Biochemist: The target is a HigB family toxin from a cyanobacterial type II toxin-antitoxin system: MRIIKKSRIKEYWEKYPDAEASLITWTKFIENQTWNSPTELSASSIFRPDPVKNLVVFNIGGNKYRLITYIDYTNQIIFIRDFLTHAEYEKNKWKNDAWFNS

The starting design is a 68-residue minibinder: NPNNLDPRELRVFKRILTKLYEQKGVSAADGERYLDEQFASAEDQEAEADRLFSLFDDDDVLVAIKAV

Backbone model:
Amino acid sequence: MRIIKKSRIKEYWEKYPDAEASLITWTKFIENQTWNSPTELSASSIFRPDPVKNLVVFNIGGNKYRLITYIDYTNQIIFIRDFLTHAEYEKNKWKNDAWFNS
Amino acid sequence: NPNNLDPRELRVFKRILTKLYEQKGVSAADGERYLDEQFASAEDQEAEADRLFSLFDDDDVLVAIKAV
């Protein structure tokens, strides 16, 4: 898959330096994936990808962070919507994304 | 790979970006010509795509993705 606005990932680890190694590994992992459905994606052994309605949530740095994404399986594109601490994720404000329920 | 986008990936990115410029009132023909010029002159096509997408709000980009 290809990541849209890929440079944003560097901005996240500049803010949270302990996420750098995990975000770099996640980037390389995504670029080698060709998932055709949420079912295939959810079978992944790493980053624990979790389809939640129209978004996909990844674990980054173990359980410290969540990467909120949108995936177009037809065009093999991933678009990053947000990067949250576990505490921010648990507040559910990321579910106010206009595309979450679309 | 020095180009770091294959021809299919580049075509998909150009389609999305053309839609984004169309939403800003640029004709599809003018948008496509502009993007062809930008990517033809780019030393790093992935970096050029990242720069171009960063000119648009995230919600607009997502609308354009869903439209292609």

Where do they meet?

Structural biologist: The site combines the target's basic R2, K5, K6, R8 and R81 with the nonpolar surfaces of I4, Y70, I77, F79 and W99. The binder covers it with helices 1, 3 and 4. All structures and binding outcomes here are predictions from modeled interfaces, not measurements.

Biochemist: What does the swap F53G do in the binder's helix 3?

Structural biologist: This candidate is expected to be a weaker binder than the starting design, which remains our template, the best so far. F53 rests against the target's I4 and K5, whereas glycine only grazes K5. Losing that nonpolar cover probably explains it.

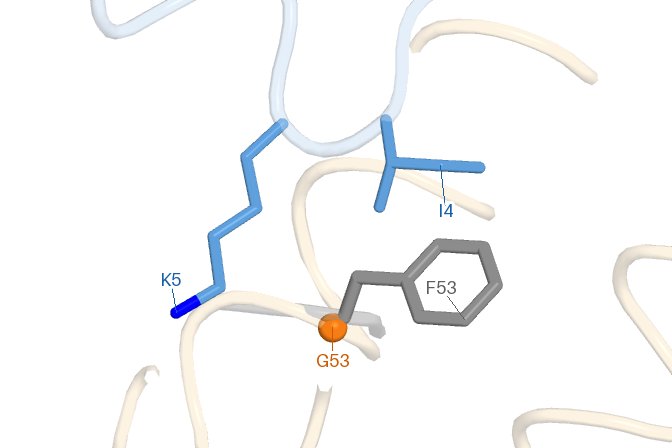
F53G beside target I4 and K5, with the old side chain gray, the new one orange and target residues blue. In every panel, a dashed line is a polar contact in that particular model; a bond that most other predictions lack is treated as absent in the text.

Biochemist: And D58G, in helix 4?

Structural biologist: Expect a far weaker binder. D58 forms salt bridges with the target's K5 and R8 and lies against F79. Glycine has no charge to offer that basic patch, and the complex cannot be modeled reliably.

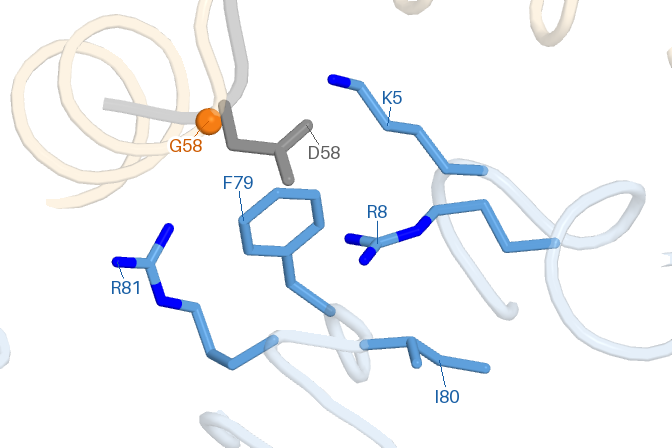
D58G with target K5, R8, F79 and R81.

Biochemist: What about D50N, in helix 3?

Structural biologist: It is expected to bind more weakly. Asparagine keeps the hydrogen bonds to the target's S7 and to the backbone of K6 and S7, but loses contact with K5. Between those lysines, the negative charge may matter too.

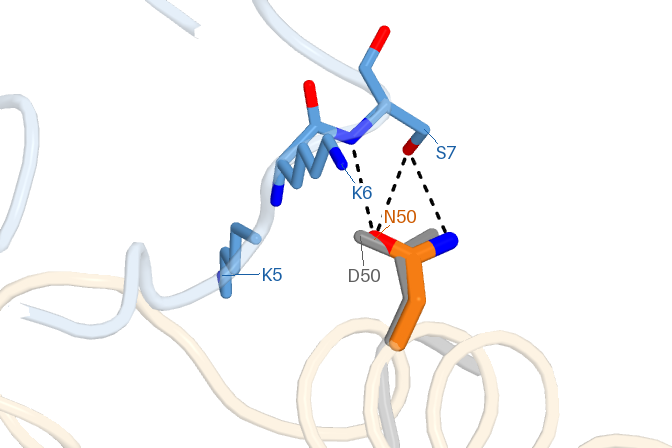
D50N with target K5, K6 and S7.

Biochemist: How does L62A fare in helix 4?

Structural biologist: Predicted binding is about the same, so the template stays. Leucine touches the target's Y70, R81 and W99, and alanine touches F79 and W99. The binder's I65 now reaches Y70, perhaps compensating.

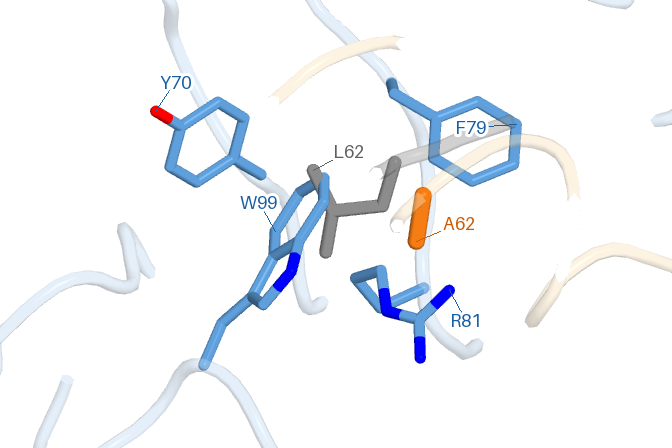
L62A with target Y70, F79, R81 and W99.

Biochemist: And D59G, in the same helix?

Structural biologist: A much weaker binder is expected. D59 pairs with the target's R81, and with glycine no dependable binding arrangement emerges. The missing charge could be responsible, as could glycine loosening the helix.

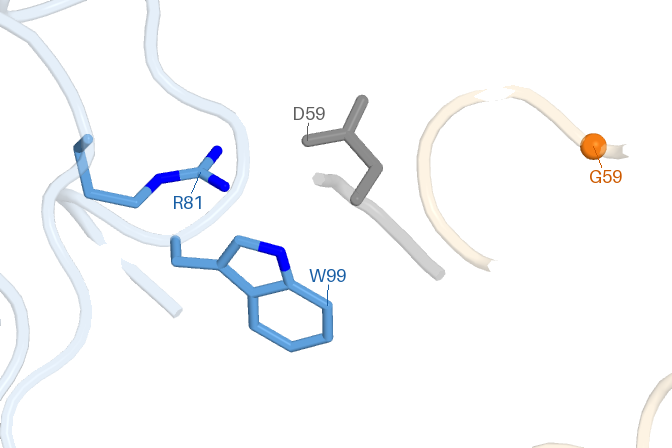
D59G laid onto the earlier design's pose, with target R81 and W99.

Biochemist: What happens with Q38R, in helix 2?

Structural biologist: This one is expected to be a stronger binder and becomes the template. Neither glutamine nor arginine makes lasting contact with the target, so the contacts don't explain the gain.

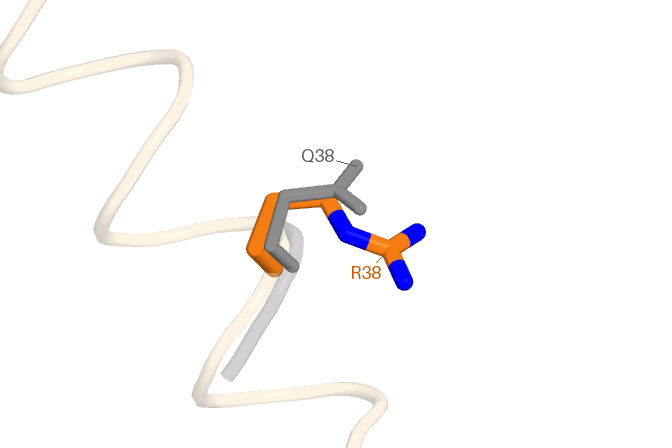
Q38R, with no target residue close enough to be drawn.

Biochemist: On that template, what does D58M do?

Structural biologist: It gives a far weaker predicted binder, with no trustworthy placement on the target. Methionine has bulk but cannot replace aspartate's salt bridges to the target's K5 and R8. Together with the glycine result, that suggests the charge is what counts.

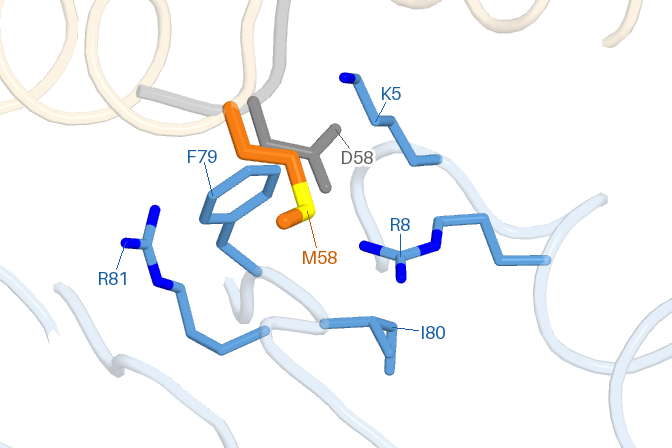
D58M with target K5, R8, F79 and R81.

Biochemist: And V63L, in helix 4?

Structural biologist: No real change in binding is expected, and we keep valine. Either side chain leans on the target's W99. The binder's R8 gains a hydrogen bond to the backbone of target N75, without evident benefit.

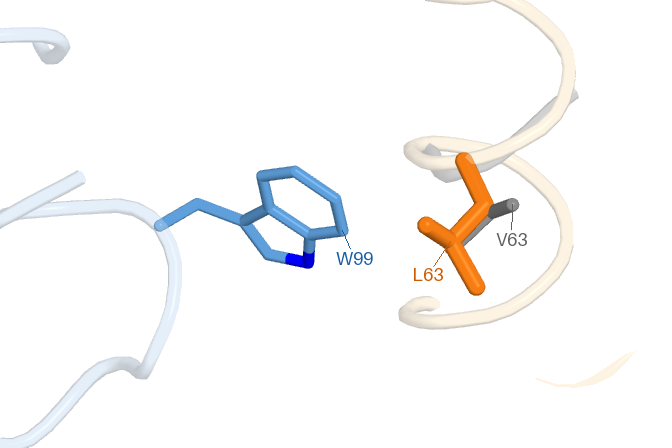
V63L beside target W99.

Biochemist: What about nearby V61M?

Structural biologist: It is expected to be a comparable binder, so the template stands. Methionine extends valine's contact with the target's F79 to K5 and W99. However, the binder's L62 leaves Y70 and F79, and target R81 changes partners from D59 to D58. The gains and losses may cancel.

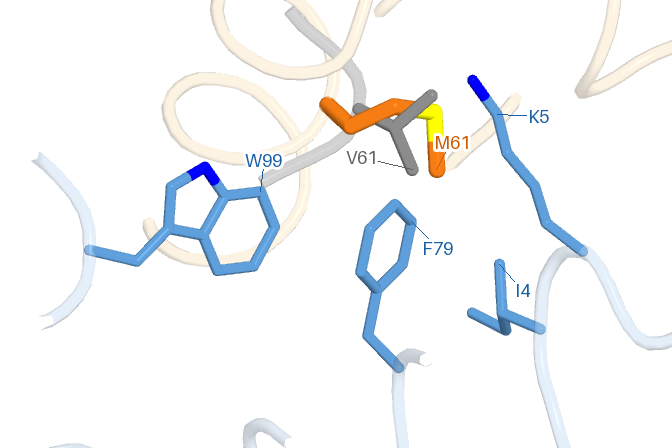
V61M with target K5, F79 and W99.

Biochemist: How does L62Y compare?

Structural biologist: We expect a stronger binder, and it becomes the template, keeping Q38R. Tyrosine gives up leucine's contacts with the target's F79 and R81, retains Y70 and W99, and hydrogen bonds to N54 and S102. Since alanine changed little, the gain plausibly comes from a ring that carries a hydroxyl to polar partners. Meanwhile the binder's D58 takes over R81, and D59 hydrogen bonds to W99.

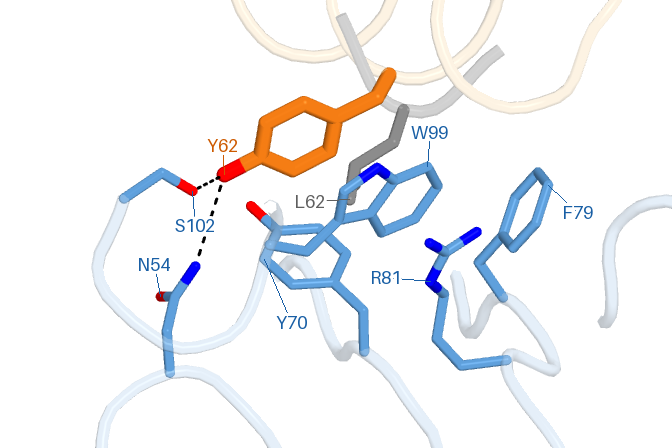
L62Y with target N54, Y70, W99 and S102.

Biochemist: Back in helix 3, what about D50Q?

Structural biologist: That is expected to be a weaker binder. The longer, neutral glutamine bonds to the target backbone at I3, K5 and K6 but abandons S7. The binder's F53 also loses contact with K5. Aspartate's length and charge seem to fit better.

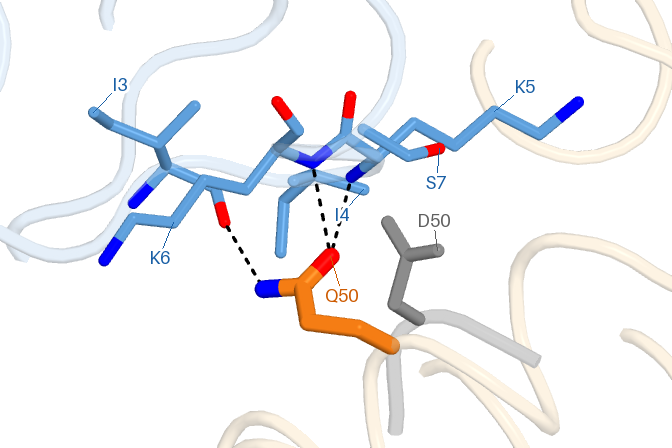
D50Q with target I3, K5, K6 and S7.

Biochemist: And D59W?

Structural biologist: Weaker binding is predicted. Tryptophan lies against the target's A98 and W99 but forfeits aspartate's hydrogen bond to W99. Like glycine, it removes an acidic group near a basic surface, which extra bulk apparently cannot make up for.

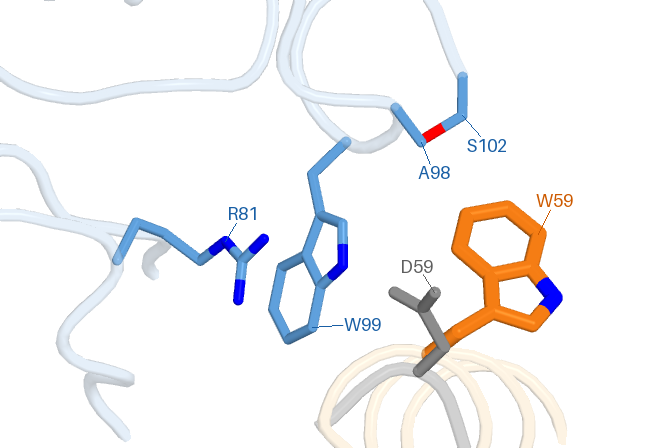
D59W with target R81, A98 and W99.

Biochemist: What does D50N do now that the template carries R38 and Y62?

Structural biologist: Again, a weaker binder is expected. This time asparagine keeps both the hydrogen bonds and the contact with target K5, though it no longer packs against S7. With so little changed, lost charge is the likeliest cause, and it fits glutamine too.

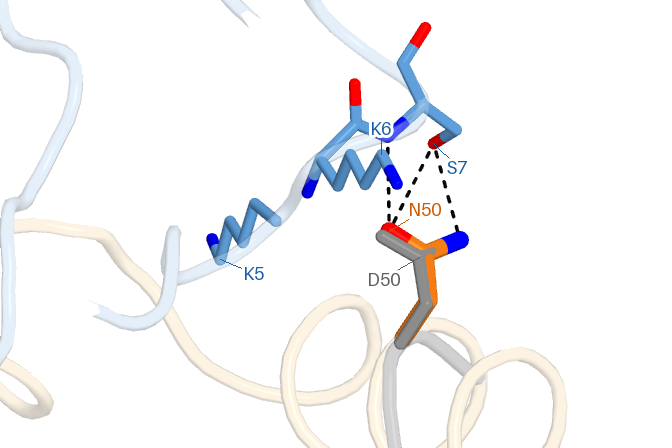
D50N on the updated template, with target K5, K6 and S7.

Biochemist: What about V12L, in helix 1?

Structural biologist: This candidate is expected to be a far weaker binder. Leucine adds the target's I77 to valine's contact with N75, but the binder's E46, Y62 and I65 lose packing against K6, S102 and D72, respectively. The larger side chain may nudge the whole binder out of position.

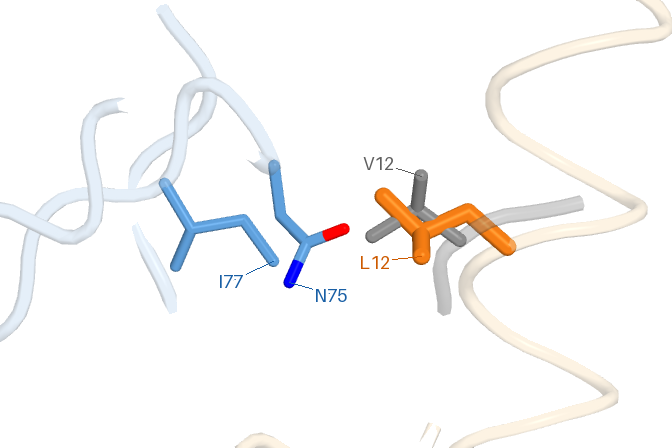
V12L with target N75 and I77.

Biochemist: And S54W, in helix 3?

Structural biologist: The expectation is a far stronger binder, making this the template. Serine hardly reaches the target's K5, whereas tryptophan lies against K5 and R8 and hydrogen bonds to S7. A broad aromatic ring suits the long side chains of lysine and arginine, which probably explains the gain. The binder's K66 also gains a hydrogen bond to Y70.

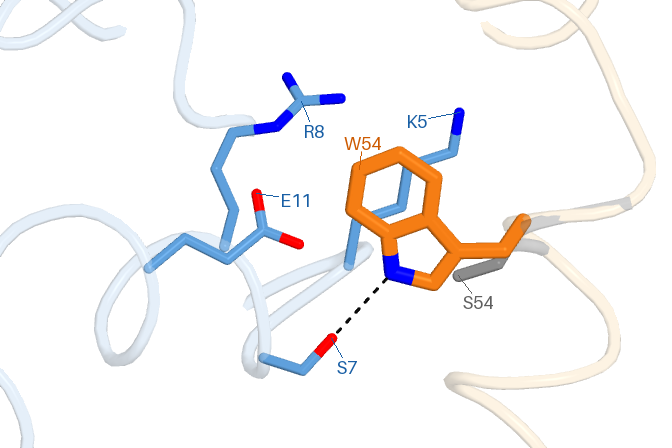
S54W with target K5, S7 and R8.

Biochemist: How does I65Y fare in helix 4?

Structural biologist: It is expected to be a much weaker binder. Isoleucine sits against the target's I4, D72 and I77. Tyrosine leaves I4, adds Y70, F79 and W99, and hydrogen bonds to D72. But the binder's D58 loses R81 and F79, and D59 loses its bond to W99, suggesting that the ring displaces helix 4.

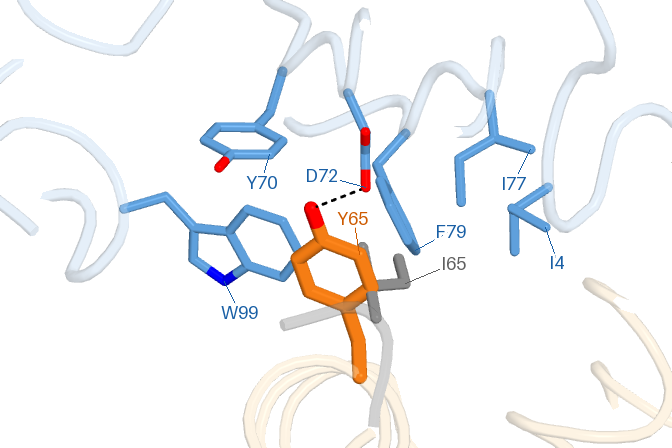
I65Y with target I4, Y70, D72, I77, F79 and W99.

Biochemist: Which design comes out best overall?

Structural biologist: The one carrying Q38R+S54W+L62Y, expected to be a far stronger binder than the starting design: NPNNLDPRELRVFKRILTKLYEQKGVSAADGERYLDERFASAEDQEAEADRLFWLFDDDDVYVAIKAV

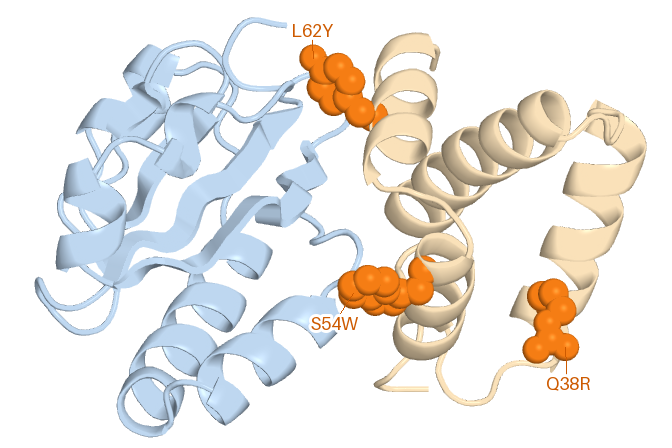
The final complex, with the target pale blue, the binder pale orange and side chains that differ from the start as orange spheres.

Biochemist: So what does this target want from a binder?

Structural biologist: The predictions favor aspartates at binder positions 50, 58 and 59: D50 at the target's K6 and S7, D58 among K5, R8 and R81, and D59 by W99. They favor aromatics at 53 over I4, at 54 against K5 and R8, and at 62, where tyrosine also reaches S102. Arginine at 38 is preferred for unclear reasons, while 61 and 63 tolerate the larger nonpolar residues tried. The modeling argues against neutralizing those aspartates, stripping F53, or enlarging V12 and I65, where added contacts come at the expense of others.